Target, an acyl carrier protein from Bacillales: MNETIINEIKNTLMELKVLNLRIDEINPEQEIIYYGIQSVHFIQLIVKLETKYNIEFDDEVLHINKLSTVNKIAMYIEKKLDGENSIQIS

Starting nanobody (VHH): QVQLQESGGGLVQAGGSLRLSCAASGRTISTYLMGWFRQAPGKEREFVAAVSWSGRRTYNADSVKGRFTISRDNAKNTVSLQMNSLKPEDTAVYYCAAFRANRRTGGLEQYWGQGTQVTVSS

The predicted pose of the binder on its target:
């Protein structure tokens, strides 16, 4: 679990200004729709994260029910960054 | 300073097709993710489809996958949504939107059109 990526996703959610809670109240294992995140907010989140990390999300994962938690988004981002910055050994 | 204007909406029978167009002005859309969203009465605005700034990736909501195709023409500064096999559930106001995060400030630029009504009769 990459705490830096998790915290950045939480900060990005707060930047959308759609949550009525503090950043420490965001549970990384809770589905983000629980906090009132709708499909518009999800697209906004993805656009900001793509820019912050200089990545492009794959079309098959760009859906709120597949990247439904902060943890799932963080794991996806970490995997994309590793794939972009490493020469494949295995 | 991007202005978006949708067109192509109307009344169509179930099973029919419509093509929506979104004309952008004020700035080129070549660096923006472009999307279509829709809102039915009493519901929240929902994602329909998006296309990356390069046009290499397109995204569709599960409810429209296989039936709707988003495309962009950066030279004409337009985005289109081809809607096939329309269902009464597709009835909504459809909005064109443009999104870009500012790399320097971290802020989100977003621009929305005024919407075009699509009504699918059974």
């Amino acid at each position: 679990m990459n705490e830096t990526i998790i915290n950045e996703i939480k900060n990005t959610l707060m930047e959308l200004k759609v949550l009525n809670l503090r950043i420490d109240e965001i549970n990384p294992e809770q589905e983000i729709i629980y906090y009132g995140i709708q499909s518009v907010h999800f697209i906004q989140l993805i656009v900001k994260l793509e820019t912050k990390y200089n990545i492009e999300f794959d079309d098959e994962v760009l859906h709120i029910n597949k990247l439904s938690t902060v943890n799932k988004i963080a794991m996806y981002i970490e995997k994309k960054l590793d794939g972009e910055n490493s020469i494949q050994i295995s | 300073q991007v202005q978006l204007q949708e067109s192509g909406g109307g009344l169509v029978q179930a099973g029919g097709s419509l093509r929506l167009s979104c004309a952008a002005s004020g700035r080129t859309i070549s660096t923006y993710l472009m999307g279509w969203f829709r809102q039915a009465p009493g519901k929240e605005r929902e994602f329909v489809a998006a296309v990356s700034w390069s046009g290499r990736r397109t995204y569709n909501a599960d409810s429209v996958k296989g039936r709707f195709t988003i495309s962009r023409d950066n030279a004409k500064n337009t985005v289109s949504l081809q809607m096939n096999s329309l269902k009464p559930e597709d009835t909504a106001v459809y909005y064109c939107a443009a999104f870009r995060a500012n790399r320097r400030t971290g802020g989100l630029e977003q621009y929305w059109g005024q919407g075009t009504q699509v009504t699918v009769s059974s």

The site combines a helical face of the target (S39, V40, I43, Q44, V47, K48, T51) with a neighboring acidic stretch (E56, D58, D59). The nanobody covers the helix with CDR3, L33 of CDR1 and several framework residues, while CDR2 faces the acids. Numbering is sequential along each chain and follows no antibody scheme. All structures and binding changes described here are computed predictions, not experimental observations. Each round mutates the best design so far, the incumbent, and is judged against it.

Round 1 tests R57D in CDR2, where the arginine forms salt bridges with target E56 and D58 but also lies near target K80. The mutation is expected to reduce affinity and is dropped. No reliable pose emerges, though placing a carboxylate among the target's acids plausibly turns attraction into repulsion.

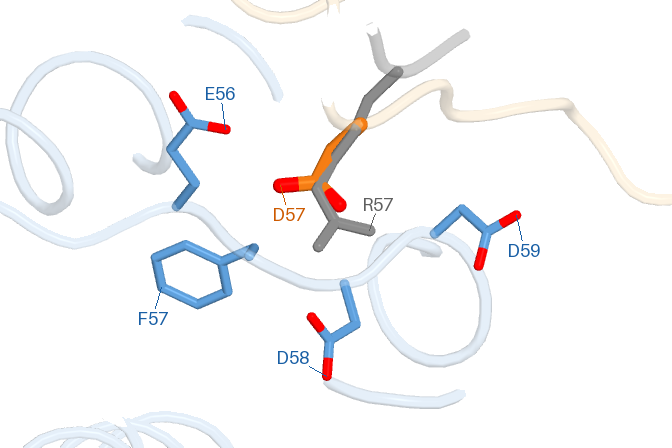
R57D beside target E56, F57, D58 and D59, with the old side chain in gray, the new one in orange and target residues in blue. Throughout, dashed lines are the polar contacts of just the one model drawn; some don't hold up in repeat predictions, and the text doesn't count them.

Round 2 combines R100Y, R103D and Q110Y in CDR3. R100 only grazes target V47, R103 hydrogen-bonds to target N54 and the backbone of T51, and Q110 hydrogen-bonds to target Q44. The predicted effect is strongly negative, and the binding mode becomes uncertain. Disrupted hydrogen bonds may be responsible, but the mutations cannot be judged separately.

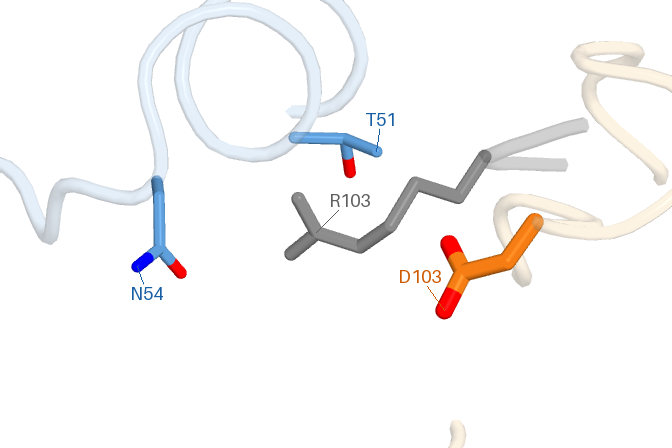
R103D, overlaid on the earlier design's pose, near target T51 and N54.

Round 3 makes A101L, enlarging a CDR3 alanine that rests against target V47, K48 and T51. The variant ranks worse and cannot be placed with confidence. The methyl group probably sits too close to the helix to leave room for leucine.

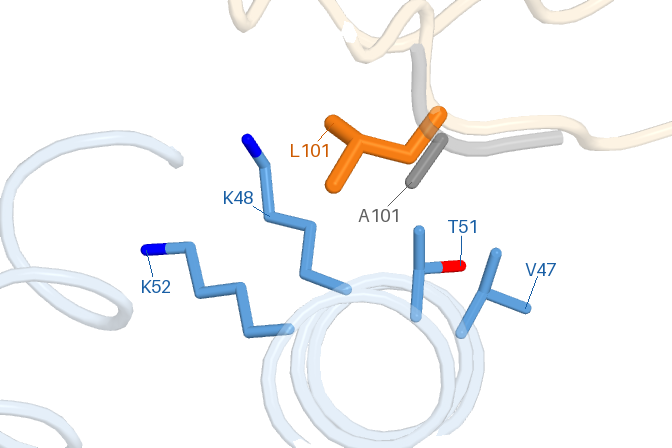
A101L with target V47, K48, T51 and K52.

Round 4 introduces Y59F, R103Q and L108P. In CDR2, Y59 hydrogen-bonds to the backbone of target F57 and lies against D59 and L62. In CDR3, R103 bonds to target T51 and N54, and L108 contacts target Q44 and K48. Affinity is expected to fall sharply, and no dependable pose is found. Losing the tyrosine hydroxyl, shortening the arginine and constraining the loop with proline could each contribute.

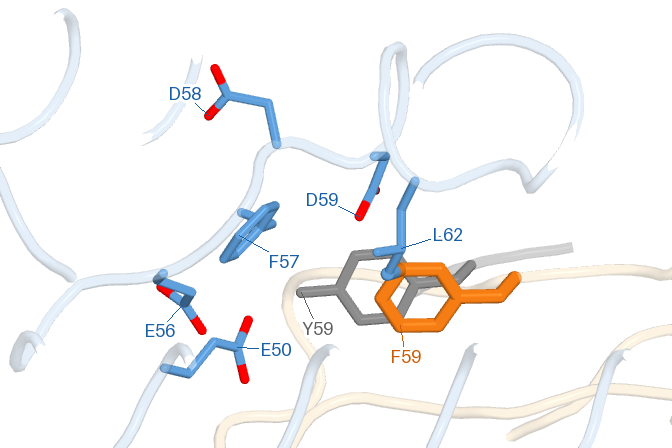
Y59F among target E50, E56, F57, D58, D59 and L62.

Round 5 tests R104E, reversing the charge of a CDR3 residue with no lasting target contact. The ranking is essentially unchanged, and the incumbent stays. The glutamate is equally detached from the target, which likely explains the tolerance. Elsewhere, framework F47 loses its packing against target S39.

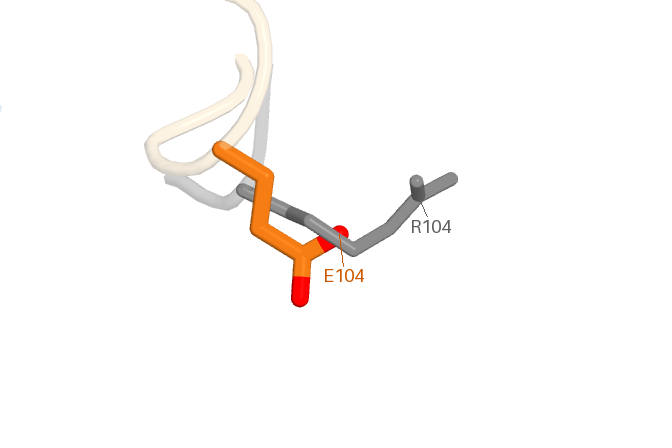
R104E, with no target residue close enough to be drawn.

Round 6 brings together L33I, S52L and L108T. L33 touches target V47, S52 of CDR2 just reaches target E56, and L108 leans on target Q44 and K48. This variant ranks far worse, with its pose unresolved. The β-branched replacements may cover the helix less well, or leucine may crowd the acidic loop, but no single cause is isolated.

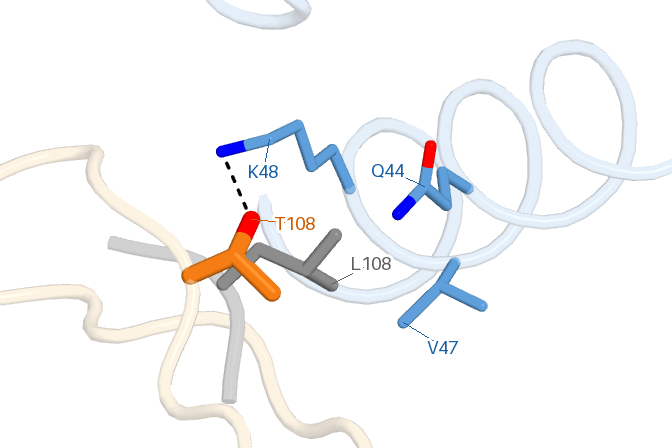
L108T facing target Q44, V47 and K48.

Round 7 makes Y59E, replacing the tyrosine that bonds to the target F57 backbone and packs against D59 and L62. The predicted effect is negative. Without a trustworthy pose the reason is tentative, but glutamate gives up both the ring and the hydroxyl donor while bringing negative charge toward the target's acids.

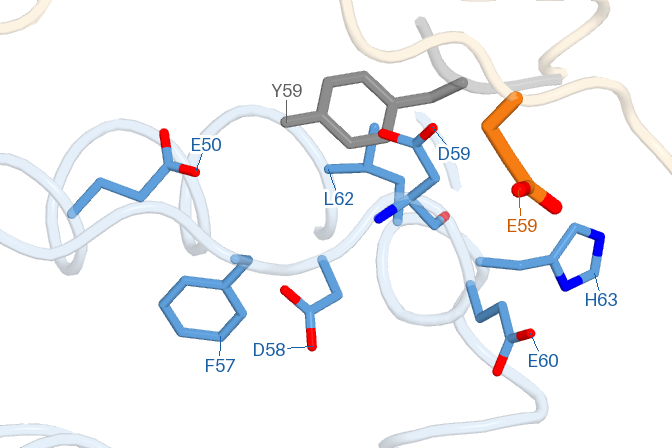
Y59E with target E50, F57, D58, D59, E60, L62 and H63.

Round 8 tests Q110K at the CDR3 glutamine that hydrogen-bonds to target Q44. The mutation is expected to reduce affinity, and it too leaves the pose uncertain. An amide can both donate and accept hydrogen bonds, so the longer, charged lysine, which only donates, may pair less well with that target glutamine.

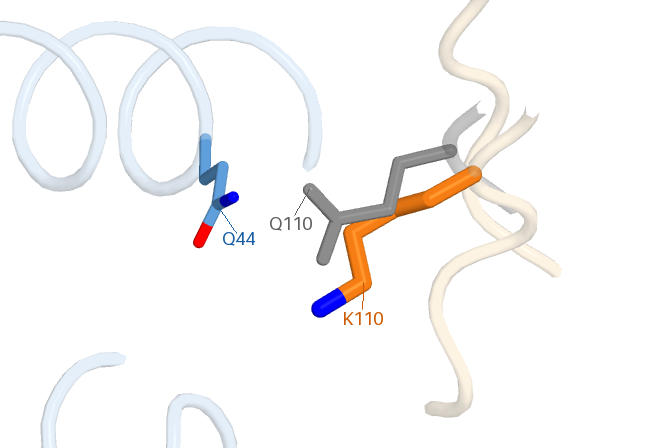
Q110K next to target Q44.

Round 9 places G107R in CDR3, where the glycine only brushes target K48. The predicted effect is neutral, so the starting design remains the incumbent. Arginine engages that lysine no more than glycine does, suggesting that a side chain here lies largely outside the interface. Nanobody Y59 gains contact with target D58, while nanobody F47 loses packing against target S39.

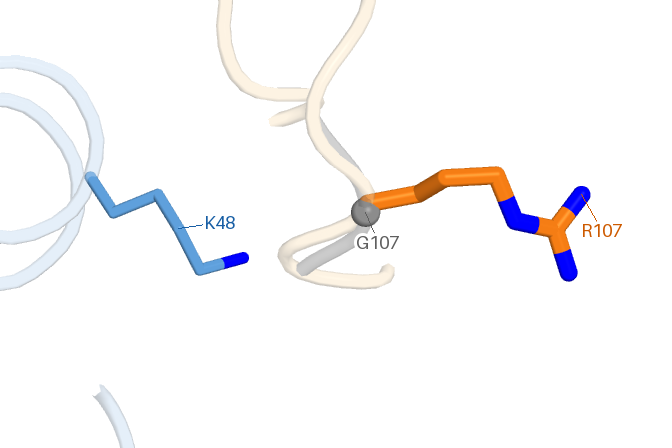
G107R near target K48.

Round 10 makes L33F in CDR1, where the leucine packs against target V47. The mutation is expected to enhance affinity, and the variant becomes the incumbent. Phenylalanine keeps that contact and also reaches target I43. These hydrophobic residues lie one helical turn apart, and the larger ring probably buries more of the surface they form.

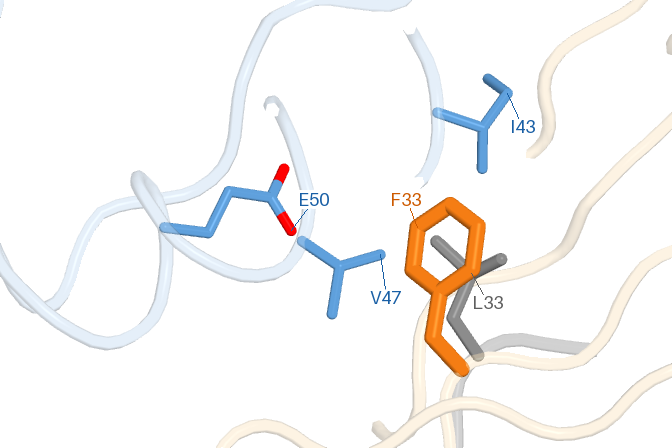
L33F with target I43, V47 and E50.

Round 11 tests F99I, at a CDR3 ring that lies over target Q44 and V47 in the incumbent. It ranks worse. Isoleucine retains only the contact with target V47, and a hydrogen bond between nanobody S54 and target E56 also disappears. A compact, branched side chain apparently covers the helix less fully than a flat ring.

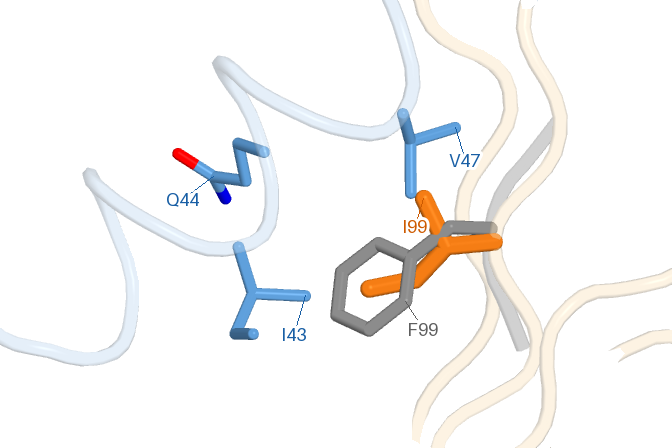
F99I opposite target I43, Q44 and V47.

Round 12 combines F33L, S54R and G107D. F33 spans target I43 and V47, S54 of CDR2 hydrogen-bonds to target E56, and G107 is at the fringe of target K48. The predicted effect is negative. R54 forms a salt bridge with target E56, D107 stays peripheral and nanobody F99 picks up target I43, but L33 no longer reaches that isoleucine. Given round 10, the return to leucine is a likely cost that the new salt bridge does not offset.

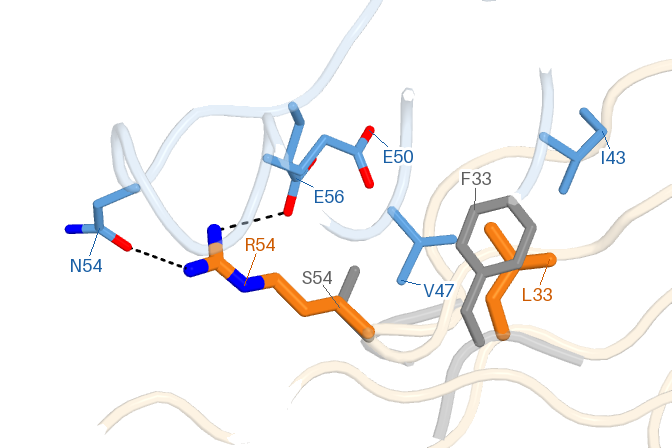
F33L and S54R with target I43, V47, E50, N54 and E56.

Round 13 introduces T31D, W53A and G107D. T31 of CDR1 makes no persistent contact, W53 of CDR2 skims target E56, and G107 skims target K48. The variant ranks better, and all three mutations are carried forward. D31 and A53 have no stable target contacts, and D107 remains marginal. Elsewhere, nanobody F99 gains target I43 and L108 gains target V47, while framework F47 loses packing against target S39. The benefit may come indirectly from a better-seated CDR3, but it cannot be assigned to one mutation.

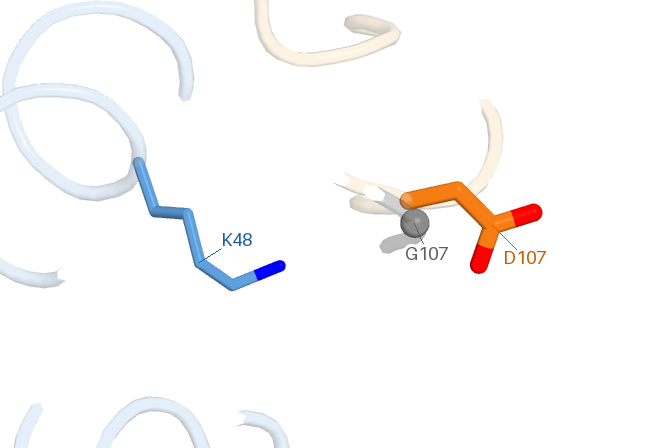
G107D beside target K48.

Round 14 makes R56E, F99Y and R103E. R56 of CDR2 forms a salt bridge with target E56, F99 covers target I43, Q44 and V47, and R103 packs against target T51 and bonds to its backbone. A large reduction in affinity is expected. The salt bridge and backbone bond vanish, and nanobody L108 slips off target V47, although Y99 keeps the ring's contacts. Glutamate at nanobody position 103 cannot donate a hydrogen bond, and the tyrosine hydroxyl may be costly to bury, but their shares are unknown.

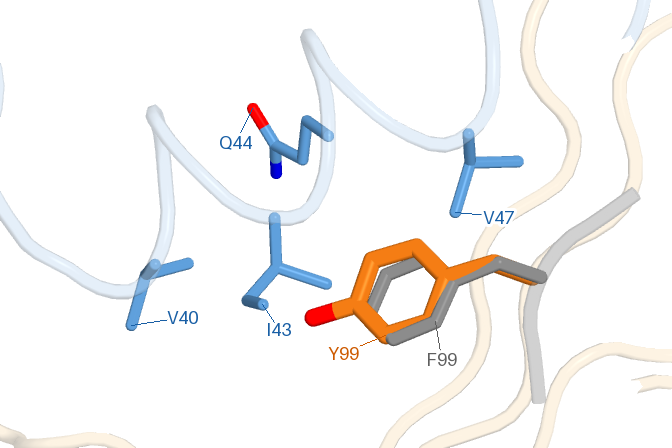
F99Y with target V40, I43, Q44 and V47.

Round 15 tests F33V, shrinking the CDR1 side chain that spans target I43 and V47. The result ranks far worse than the incumbent. Valine touches only target V47, and nanobody L108 loses its own contact with that residue. Together with round 10, this suggests that position 33 needs enough bulk to reach target I43 and perhaps to support neighboring packing.

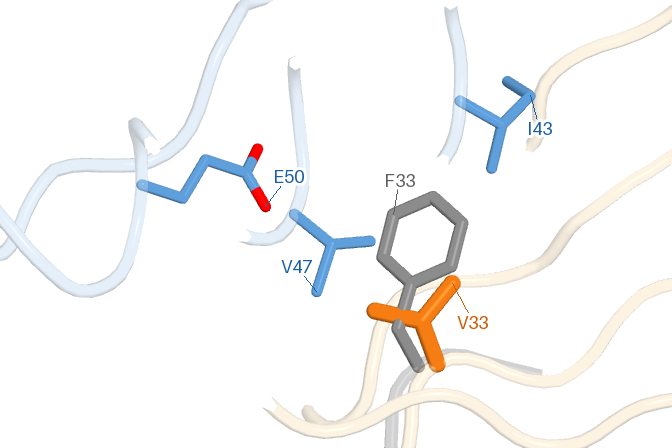
F33V facing target I43, V47 and E50.

Round 16 alters consecutive CDR2 residues with R56D, R57I and T58D. R56 pairs with target E56, R57 pairs with target E56 and D58 while lying near K80, and T58 scarcely meets target D59. The predicted effect is positive, and this variant takes over as incumbent. The salt bridges are gone and nanobody D56 sits near the like-charged target E56, while nanobody D58 remains peripheral. However, I57 packs against target D59, and nanobody S52 and the S54 backbone gain hydrogen bonds to target E56. These contacts, with relief of repulsion from target K80, may outweigh the exposed ion pairs. The mutations share the credit, but they suggest that round 1 suffers more from adding an acid at position 57 than from removing arginine.

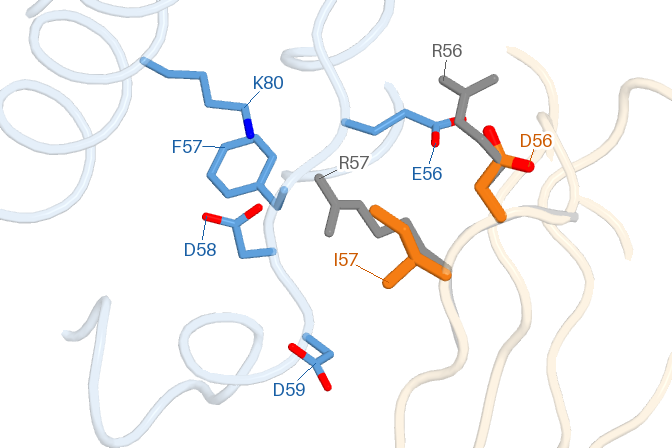
R57I and R56D with target E56, F57, D58, D59 and K80.

Round 17 combines S52Y, A101G and L108A. S52 now hydrogen-bonds to target E56, A101 contacts target K48 and T51, and L108 lies across target Q44, V47 and K48. The predicted effect is strongly negative, and no convincing pose is obtained. Tyrosine may be too large for the serine's place, while the other mutations strip packing surface from CDR3, so several explanations are possible.

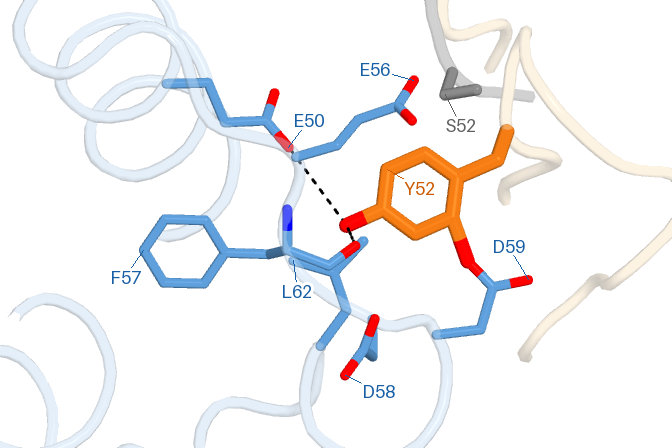
S52Y among target E50, E56, F57, D58, D59 and L62.

Round 18 makes F99I, A101V and R103G. F99 covers target I43, Q44 and V47, A101 meets target K48 and T51, and R103 packs against and hydrogen-bonds to target T51 and N54. The variant ranks worse. V101 preserves the alanine's contacts, but I99 keeps only target V47, G103 has no stable contact, and nanobody L108 loses target V47. F99I is already unfavorable alone in round 11, and removing the arginine may add to the cost.

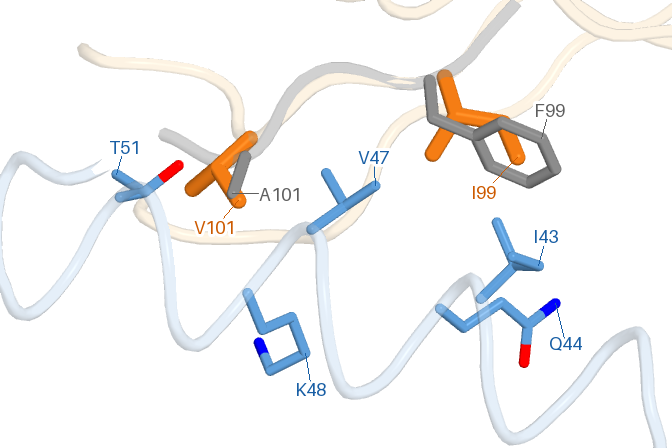
A101V and F99I with target I43, Q44, V47, K48 and T51.

The best design overall is that of round 16, carrying T31D, L33F, W53A, R56D, R57I, T58D and G107D. It ranks far better than the starting nanobody, and its interface is predicted with confidence.

Final nanobody: QVQLQESGGGLVQAGGSLRLSCAASGRTISDYFMGWFRQAPGKEREFVAAVSASGDIDYNADSVKGRFTISRDNAKNTVSLQMNSLKPEDTAVYYCAAFRANRRTGDLEQYWGQGTQVTVSS

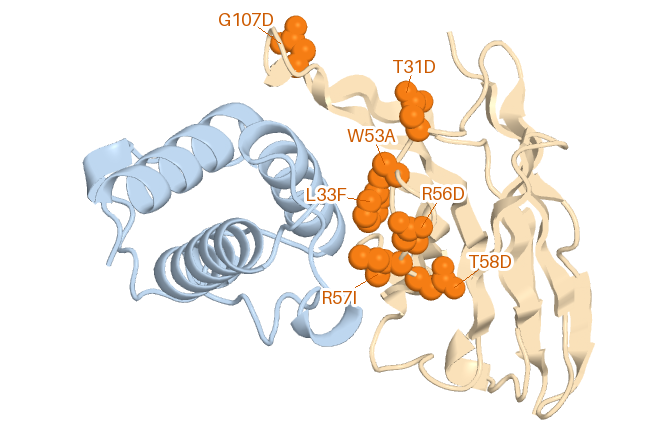
The final complex, with the target in pale blue, the nanobody in pale orange and side chains that differ from the start as orange spheres.

Against this target, the predictions favor broad hydrophobic coverage of the helix at V40, I43 and V47. Phenylalanines at nanobody positions 33 and 99 have the clearest support, since smaller aliphatic residues rank worse at each. L108 extends the coverage, and alanine suits the close approach at position 101 better than leucine. Framework F37, R45, F47 and W112 pack around target V40 and I43, though they are never varied.

Around this core, the predictions favor well-placed hydrogen bonds: nanobody Y59 to the target F57 backbone, Q110 to target Q44, and the small serines S52 and S54 to target E56. R103, bonded to target T51 and N54, also appears worth keeping, although it is only ever changed alongside other residues. The acidic stretch does not demand basic partners, as the best design has isoleucine at nanobody position 57, and peripheral positions 104 and 107 tolerate either charge. The changes to avoid, by these predictions, are acids at nanobody positions 57 and 59, lysine at 110, a bulky residue at 101, and any shrinking of the rings over target I43 and V47.